# Shaping a nanobody against proteasome assembly chaperone 4

The target is proteasome assembly chaperone 4, which helps build the proteasome core.

Target sequence: MEEKQRRERIQGGSPRHAPEGAATPGISLHDFSGRAGEQLAHFHVMRLRDSLFLWVGAEPALRSLAVAMCSPHDSIPVSTSLLGDASDTTSNSLAQRLAKKTKKQVFVSYNLPNTDSSFMLHIENRIKEEMKAFPEKF

Starting nanobody: QVQLVESGGGLVQAGGSLRLSCVVSGSISDTVFMGWYRQAPGKQRELVAAIILGVILIYVDSVKGRFTISKDNAKKTVYLQMNSLKPEDTADYFCNLLYGGNVLQQVWGQGTQVTVSS

Here is the predicted structure of the unmutated complex.
Amino acid sequence: MEEKQRRERIQGGSPRHAPEGAATPGISLHDFSGRAGEQLAHFHVMRLRDSLFLWVGAEPALRSLAVAMCSPHDSIPVSTSLLGDASDTTSNSLAQRLAKKTKKQVFVSYNLPNTDSSFMLHIENRIKEEMKAFPEKF
Amino acid sequence: QVQLVESGGGLVQAGGSLRLSCVVSGSISDTVFMGWYRQAPGKQRELVAAIILGVILIYVDSVKGRFTISKDNAKKTVYLQMNSLKPEDTADYFCNLLYGGNVLQQVWGQGTQVTVSS
């Protein structure tokens, strides 16, 4: 998607952001993929200072959006839903877990149809592997 | 306290355009989320468009290609340009800001009514 689609042609509903290789201080873009069963998942990460945005999906889509951050008073990060069906807590849960791991504000948009807990564990593990390989991108 | 005041709503015929403004009493350059939501009678408030981290533009499918969100940090204003309006766009439109920090707190305005007649 993301850099090529984000330049001029955001009319297809993909997120728009600064051109690839932007010299904007504090912004980092990172794209990667992972396969879970027959599903190829695409991951788009933007880091801006103390915040992360993670989009996960197979096709351009925006099914849900949540944000989470650590609280000094609670061991579990606080979260809120910004978009999506109230019964689908997948983006909230993933955002909370990533906020706890990174200590950052984390926005998550999860756009794969499969929300089974075992599948989500694979998705989260793929993200954690990428964080270990490229820590500067998170 | 940060306060938000929406304006620019009104009555418009289908196919017409409106520009909504959300004027903010404080800085918007340090927000992490700026969104426009709408609520039609008898329905839940739903996101329409958002700016995440000042750079990521988000649109829901029903408004893609017709609506444009933007901001002006110097004027402390968030805009929603609404083109090719449809009767289904009739709703109260609300501006929402989220500031970073120790808690996630959304700040809402009182809304502005948009009515699209057929």

The site is a largely hydrophobic set of target strands, including M46, F53, V67, L82 and F107, bordered by loop residues such as L62 and P72. Numbering runs sequentially along each chain, without an antibody scheme. Nothing here is measured in a lab: structures and outcomes alike are computed.

## L to P at position 53, N to I at position 102

Do these swaps compromise recognition of the target?

Prediction: Yes, recognition is compromised.

In CDR2, L53 rests against target L48, S51 and F107, while proline finds no lasting contact. In CDR3, N102 meets target P72, which isoleucine only grazes. The binder shifts. Losing the leucine's hydrophobic packing is a plausible cause, but either swap could contribute. The starting nanobody remains the working design.

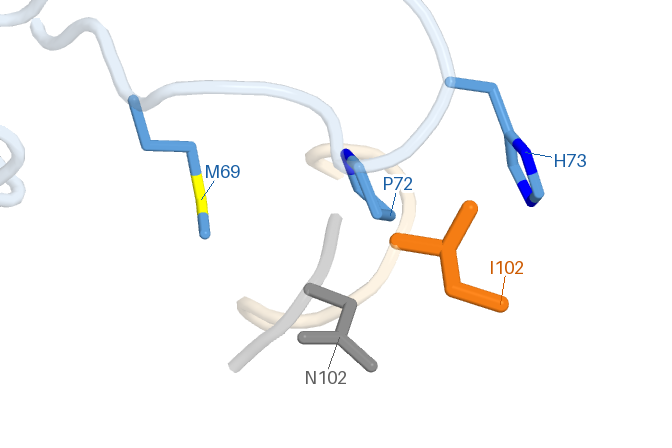
N to I at position 102 near target M69, P72 and H73, with the old side chain gray, the new orange and the target blue. Throughout, dashed lines are the polar contacts of just the one model drawn; some don't hold up in repeat predictions, and the text doesn't count them.

## V to T at position 103

Is this a swap I'd regret ordering?

Prediction: No, it improves binding.

V103 in CDR3 only brushes target M69, and threonine holds no steady contact, so the contacts don't explain the gain. A hydroxyl may simply suit an exposed position. This mutant becomes the working design.

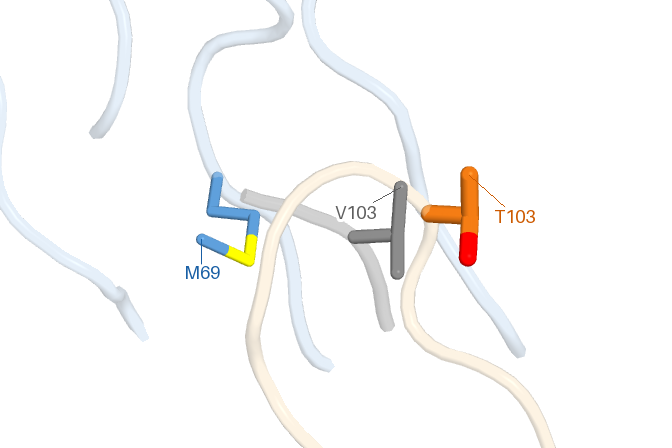
V to T at position 103 beside target M69.

## V to S at position 32, L to T at position 57, I to V at position 58

How does this trio change binding?

Prediction: It boosts binding.

In CDR1, serine keeps the valine's contact with target F107 and hydrogen-bonds to target Q105, where valine only packed. In CDR2, position 57 trades faint contacts around target I10 for one with target R9, and position 58 stays against target L62. The hydrogen bond may help, but no swap is tested alone. All three carry forward.

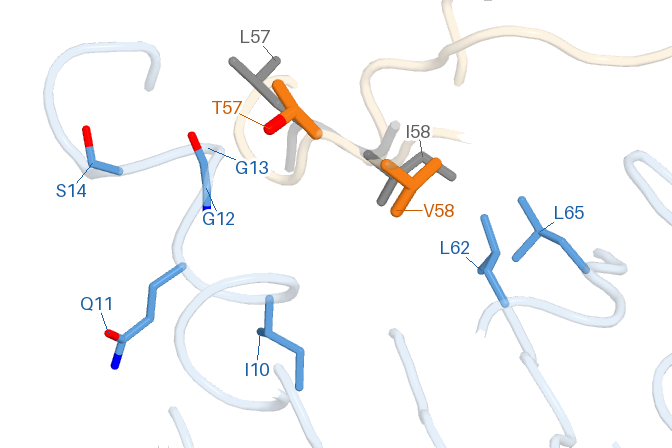
L to T at position 57 and I to V at position 58, with target I10 through S14, L62 and L65.

## I to E at position 52, I to M at position 56, T to S at position 57

Would adopting this mutant improve our hit?

Prediction: No, it is a major setback.

In the working design, I52 sits against target F53, L65 and F107, I56 against target I10, M46 and F53, and T57 skims target R9. The mutant cannot be placed reliably on the target. A charge in the oily pocket around position 52 is the likeliest culprit, though the other swaps aren't cleared. None is kept.

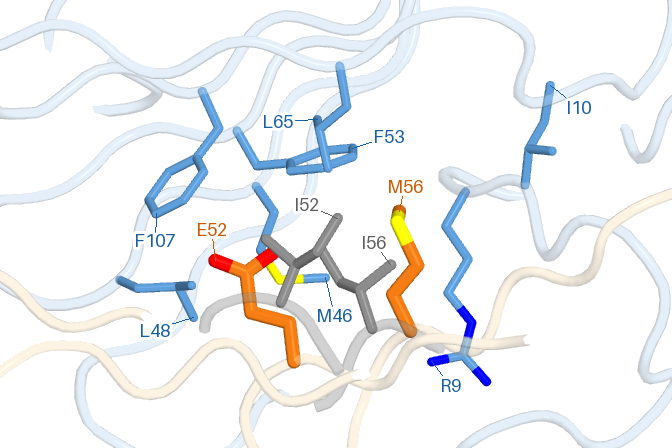
I to E at position 52 and I to M at position 56, with target M46, F53, L65 and F107.

## I to F at position 56

Does phenylalanine here compromise recognition?

Prediction: No, recognition is essentially unaffected.

The ring retains the isoleucine's contacts with target M46 and F53 but loses target I10. Elsewhere, binder L53 gains target L52, and binder L98 leaves target V67. This hydrophobic patch apparently accepts a ring without rewarding it, so I56 stays.

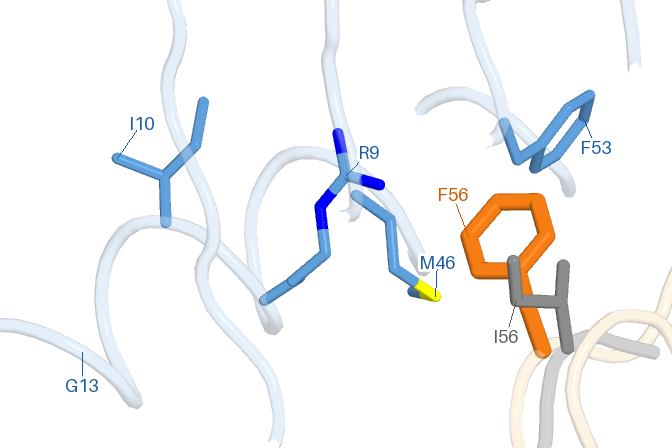
I to F at position 56 near target I10, M46 and F53.

## G to N at position 54

Would I regret ordering the asparagine mutant?

Prediction: Not really; binding is about the same.

Neither residue at this CDR2 position holds on to the target, so the added amide probably has nothing to engage. G54 stays.

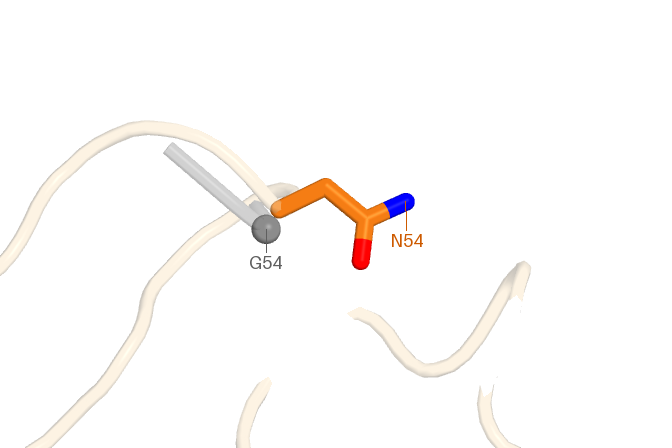
G to N at position 54, with no target residue close enough to draw.

## N to T at position 102

What does threonine here do to binding?

Prediction: It leaves binding much as it is.

Asparagine lies against target P72, whereas threonine lightly touches target M69, C70 and P72. Another small polar residue seems adequate beside this loop. The working design keeps N102.

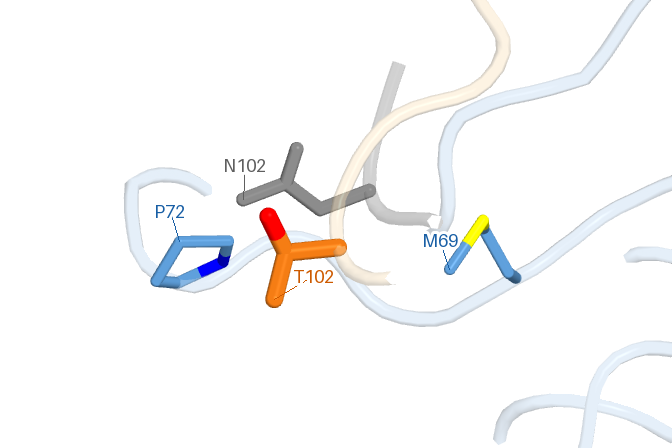
N to T at position 102 near target M69 and P72.

## F to N at position 33

Would switching to this mutant improve our hit?

Prediction: No, it is a large step back.

F33 in CDR1 spans target L82 and F107, while asparagine reaches only F107. Binder S32 loses target Q105 and F107, and framework Y37 loses its hydrogen bond to the backbone of target L82. The ring appears to fill hydrophobic space and brace its neighbors. F33 stays.

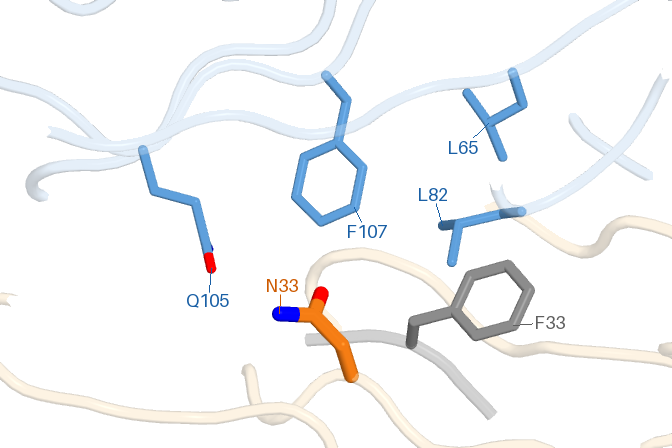
F to N at position 33 among target L65, L82, Q105 and F107.

## S to M at position 32, L to T at position 104

Does this pair compromise recognition?

Prediction: Yes, severely.

Beforehand, S32 engages target Q105 and F107, and L104 in CDR3 nestles among target V67, A68, M69, V78 and S79. Afterward, no dependable bound arrangement emerges. Threonine is probably too short and polar for the leucine's pocket, although methionine may share the blame. Both swaps are dropped.

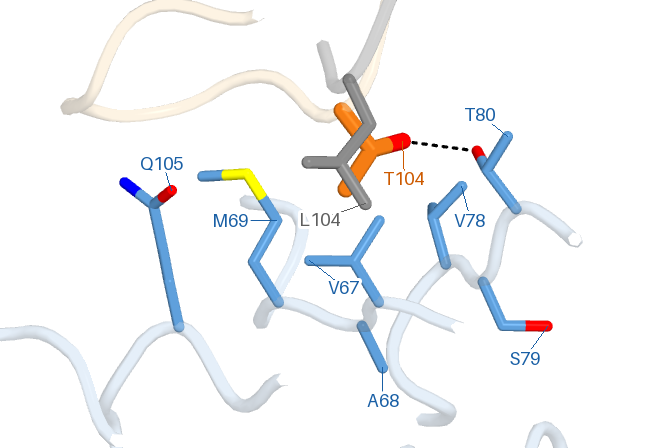
L to T at position 104 among target V67, A68, M69, V78 and S79.

## F to L at position 33, V to P at position 55

Is this a mutant I'd regret ordering?

Prediction: Probably; binding gets much worse.

Proline preserves the CDR2 valine's contacts with target I27 and M46. Leucine, like asparagine before it, keeps target F107 but loses target L82. The binder moves, and its Y37 hydrogen bond breaks again. That repetition suggests position 33 needs the ring's size as well as its hydrophobicity, though proline may also strain the loop. Neither swap is kept.

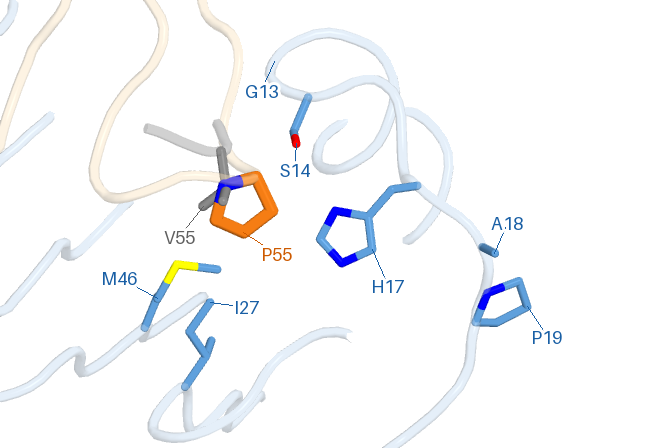
V to P at position 55 near target H17, I27 and M46.

## Y to F at position 59

How does removing this hydroxyl change binding?

Prediction: It leaves binding roughly as is.

Y59 in CDR2 just reaches target L62, and phenylalanine adds only glancing contacts with target Q11 and G12. Binder L98 loses target V67 without apparent cost. The hydroxyl seems to contribute little, and the working design is unchanged.

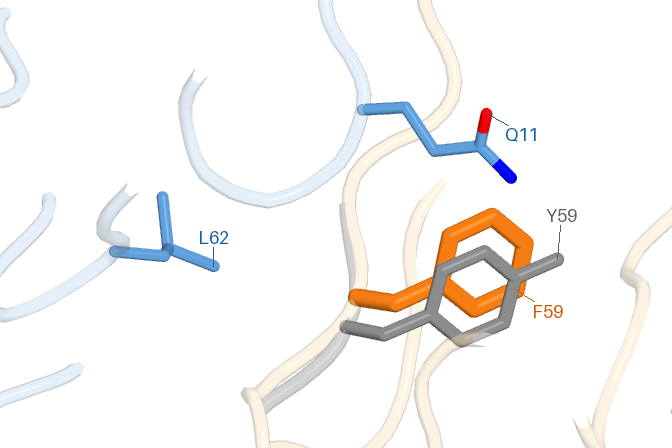
Y to F at position 59 near target Q11 and L62.

## L to T at position 104, Q to K at position 106

Would taking these two swaps improve our hit?

Prediction: No, it is a setback.

Threonine keeps only target M69 from the leucine's pocket. Q106 in CDR3 grazes target T80 and L82, while lysine makes no stable contact. The binder repositions, its Y99 gaining a backbone hydrogen bond to target Q105 as its Y37 loses the one to target L82. An underfilled pocket would fit both T104 mutants, although neither isolates that swap. L104 and Q106 stay.

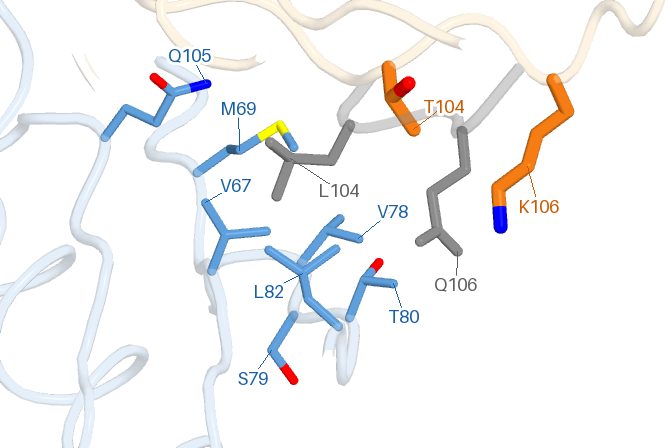
L to T at position 104 and Q to K at position 106, with target V67, M69, T80 and L82.

## S to W at position 32, I to P at position 52, Q to R at position 106

Do these three swaps compromise recognition?

Prediction: Yes, recognition is badly compromised.

S32 and I52 both adjoin target F107 in the working design, while Q106 is peripheral. The mutant has no trustworthy placement, so new contacts can't be read. Tryptophan may crowd the site, and proline may distort CDR2 and vacate its hydrophobic pocket. All three are discarded.

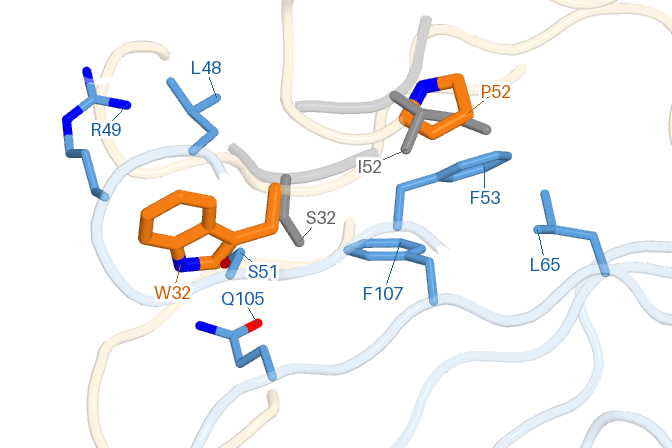
S to W at position 32 and I to P at position 52, with target F53, L65, Q105 and F107.

## L to I at position 98

Would I regret ordering this isomer?

Prediction: Not really; binding is about unchanged.

This CDR3 side chain moves from target V67 to target L82, and binder Y99 and L104 pick up target Q105. Trading one hydrophobic neighbor for another seems to come out even. L98 stays.

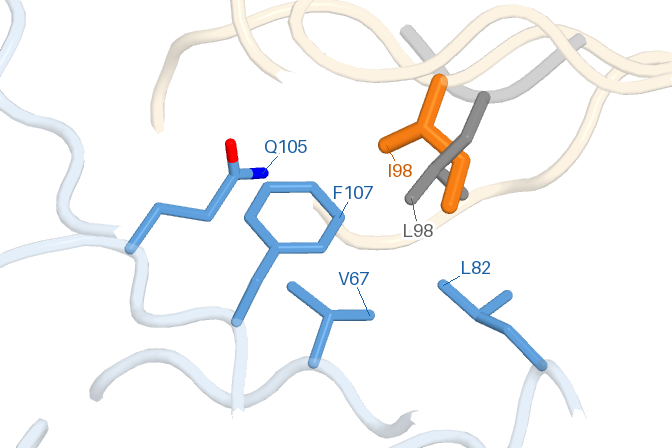
L to I at position 98 near target V67, L82, Q105 and F107.

## S to L at position 32, I to L at position 56

What do two leucines do to binding?

Prediction: They boost it.

L32 gives up the serine's hydrogen bond and packs against target Q105 and F107, so that bond appears dispensable. L56 keeps target M46 and F53 while losing target I10. Better hydrophobic fit at either position could explain the gain. Both swaps enter the working design.

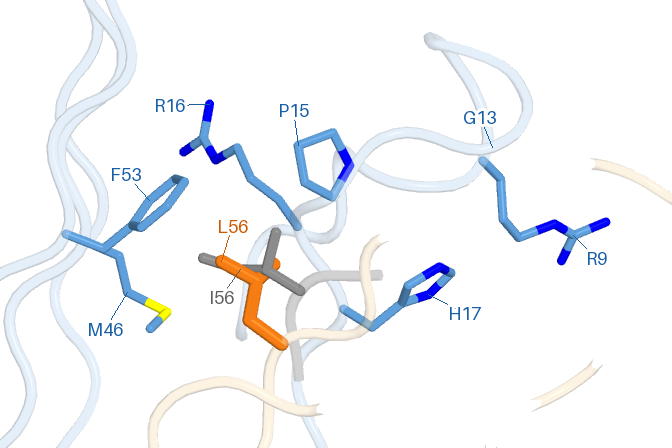
I to L at position 56 near target P15, M46 and F53.

## N to W at position 102

Would moving to the tryptophan mutant improve our hit?

Prediction: No, it is a serious setback.

Tryptophan keeps the asparagine's contact with target P72 and adds target S71, so lost contacts don't explain the result. Since threonine is tolerated, the large ring may fit awkwardly beside this loop. N102 stays.

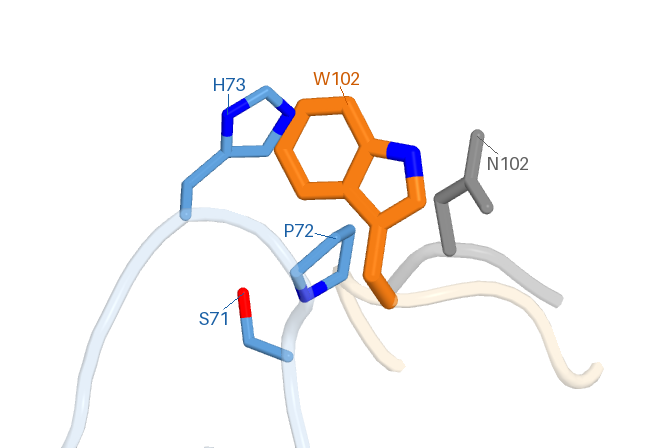
N to W at position 102 beside target S71, P72 and H73.

## What this target wants

The best design carries L32, L56, T57, V58 and T103. Its modelled interface is confident, and it is predicted to bind far better than the starting nanobody.

Final sequence: QVQLVESGGGLVQAGGSLRLSCVVSGSISDTLFMGWYRQAPGKQRELVAAIILGVLTVYVDSVKGRFTISKDNAKKTVYLQMNSLKPEDTADYFCNLLYGGNTLQQVWGQGTQVTVSS

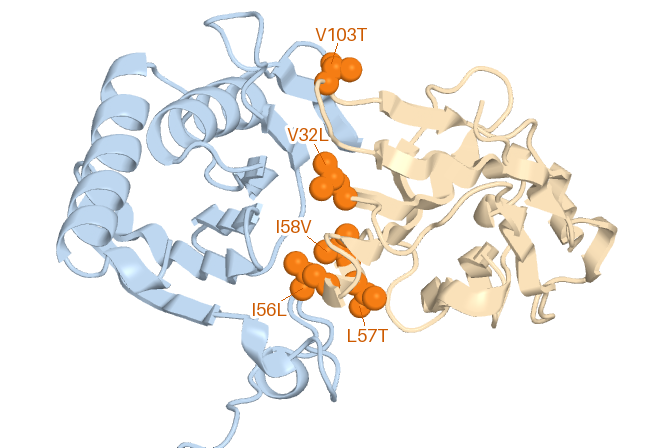
The final complex, with the target pale blue, the binder pale orange and the changed side chains as orange spheres.

The predictions favor hydrophobic side chains fitted to the target's strands. The clearest case is binder F33, which bridges target L82 and F107 and seems to support binder Y37's hydrogen bond to the target backbone. On evidence from combined swaps, they also favor aliphatic L32, I52 and L53 around target F107, L56 against target M46 and F53, and L104 in the pocket by target V67 and M69.

At the binder's edges, they favor small polar residues at positions 102 and 103, and tolerate modest changes at 54, 59 and 98. They argue against shrinking F33 or placing tryptophan at 102 and, less directly, against charge at 52, proline at 52 or 53, and a short polar residue at 104.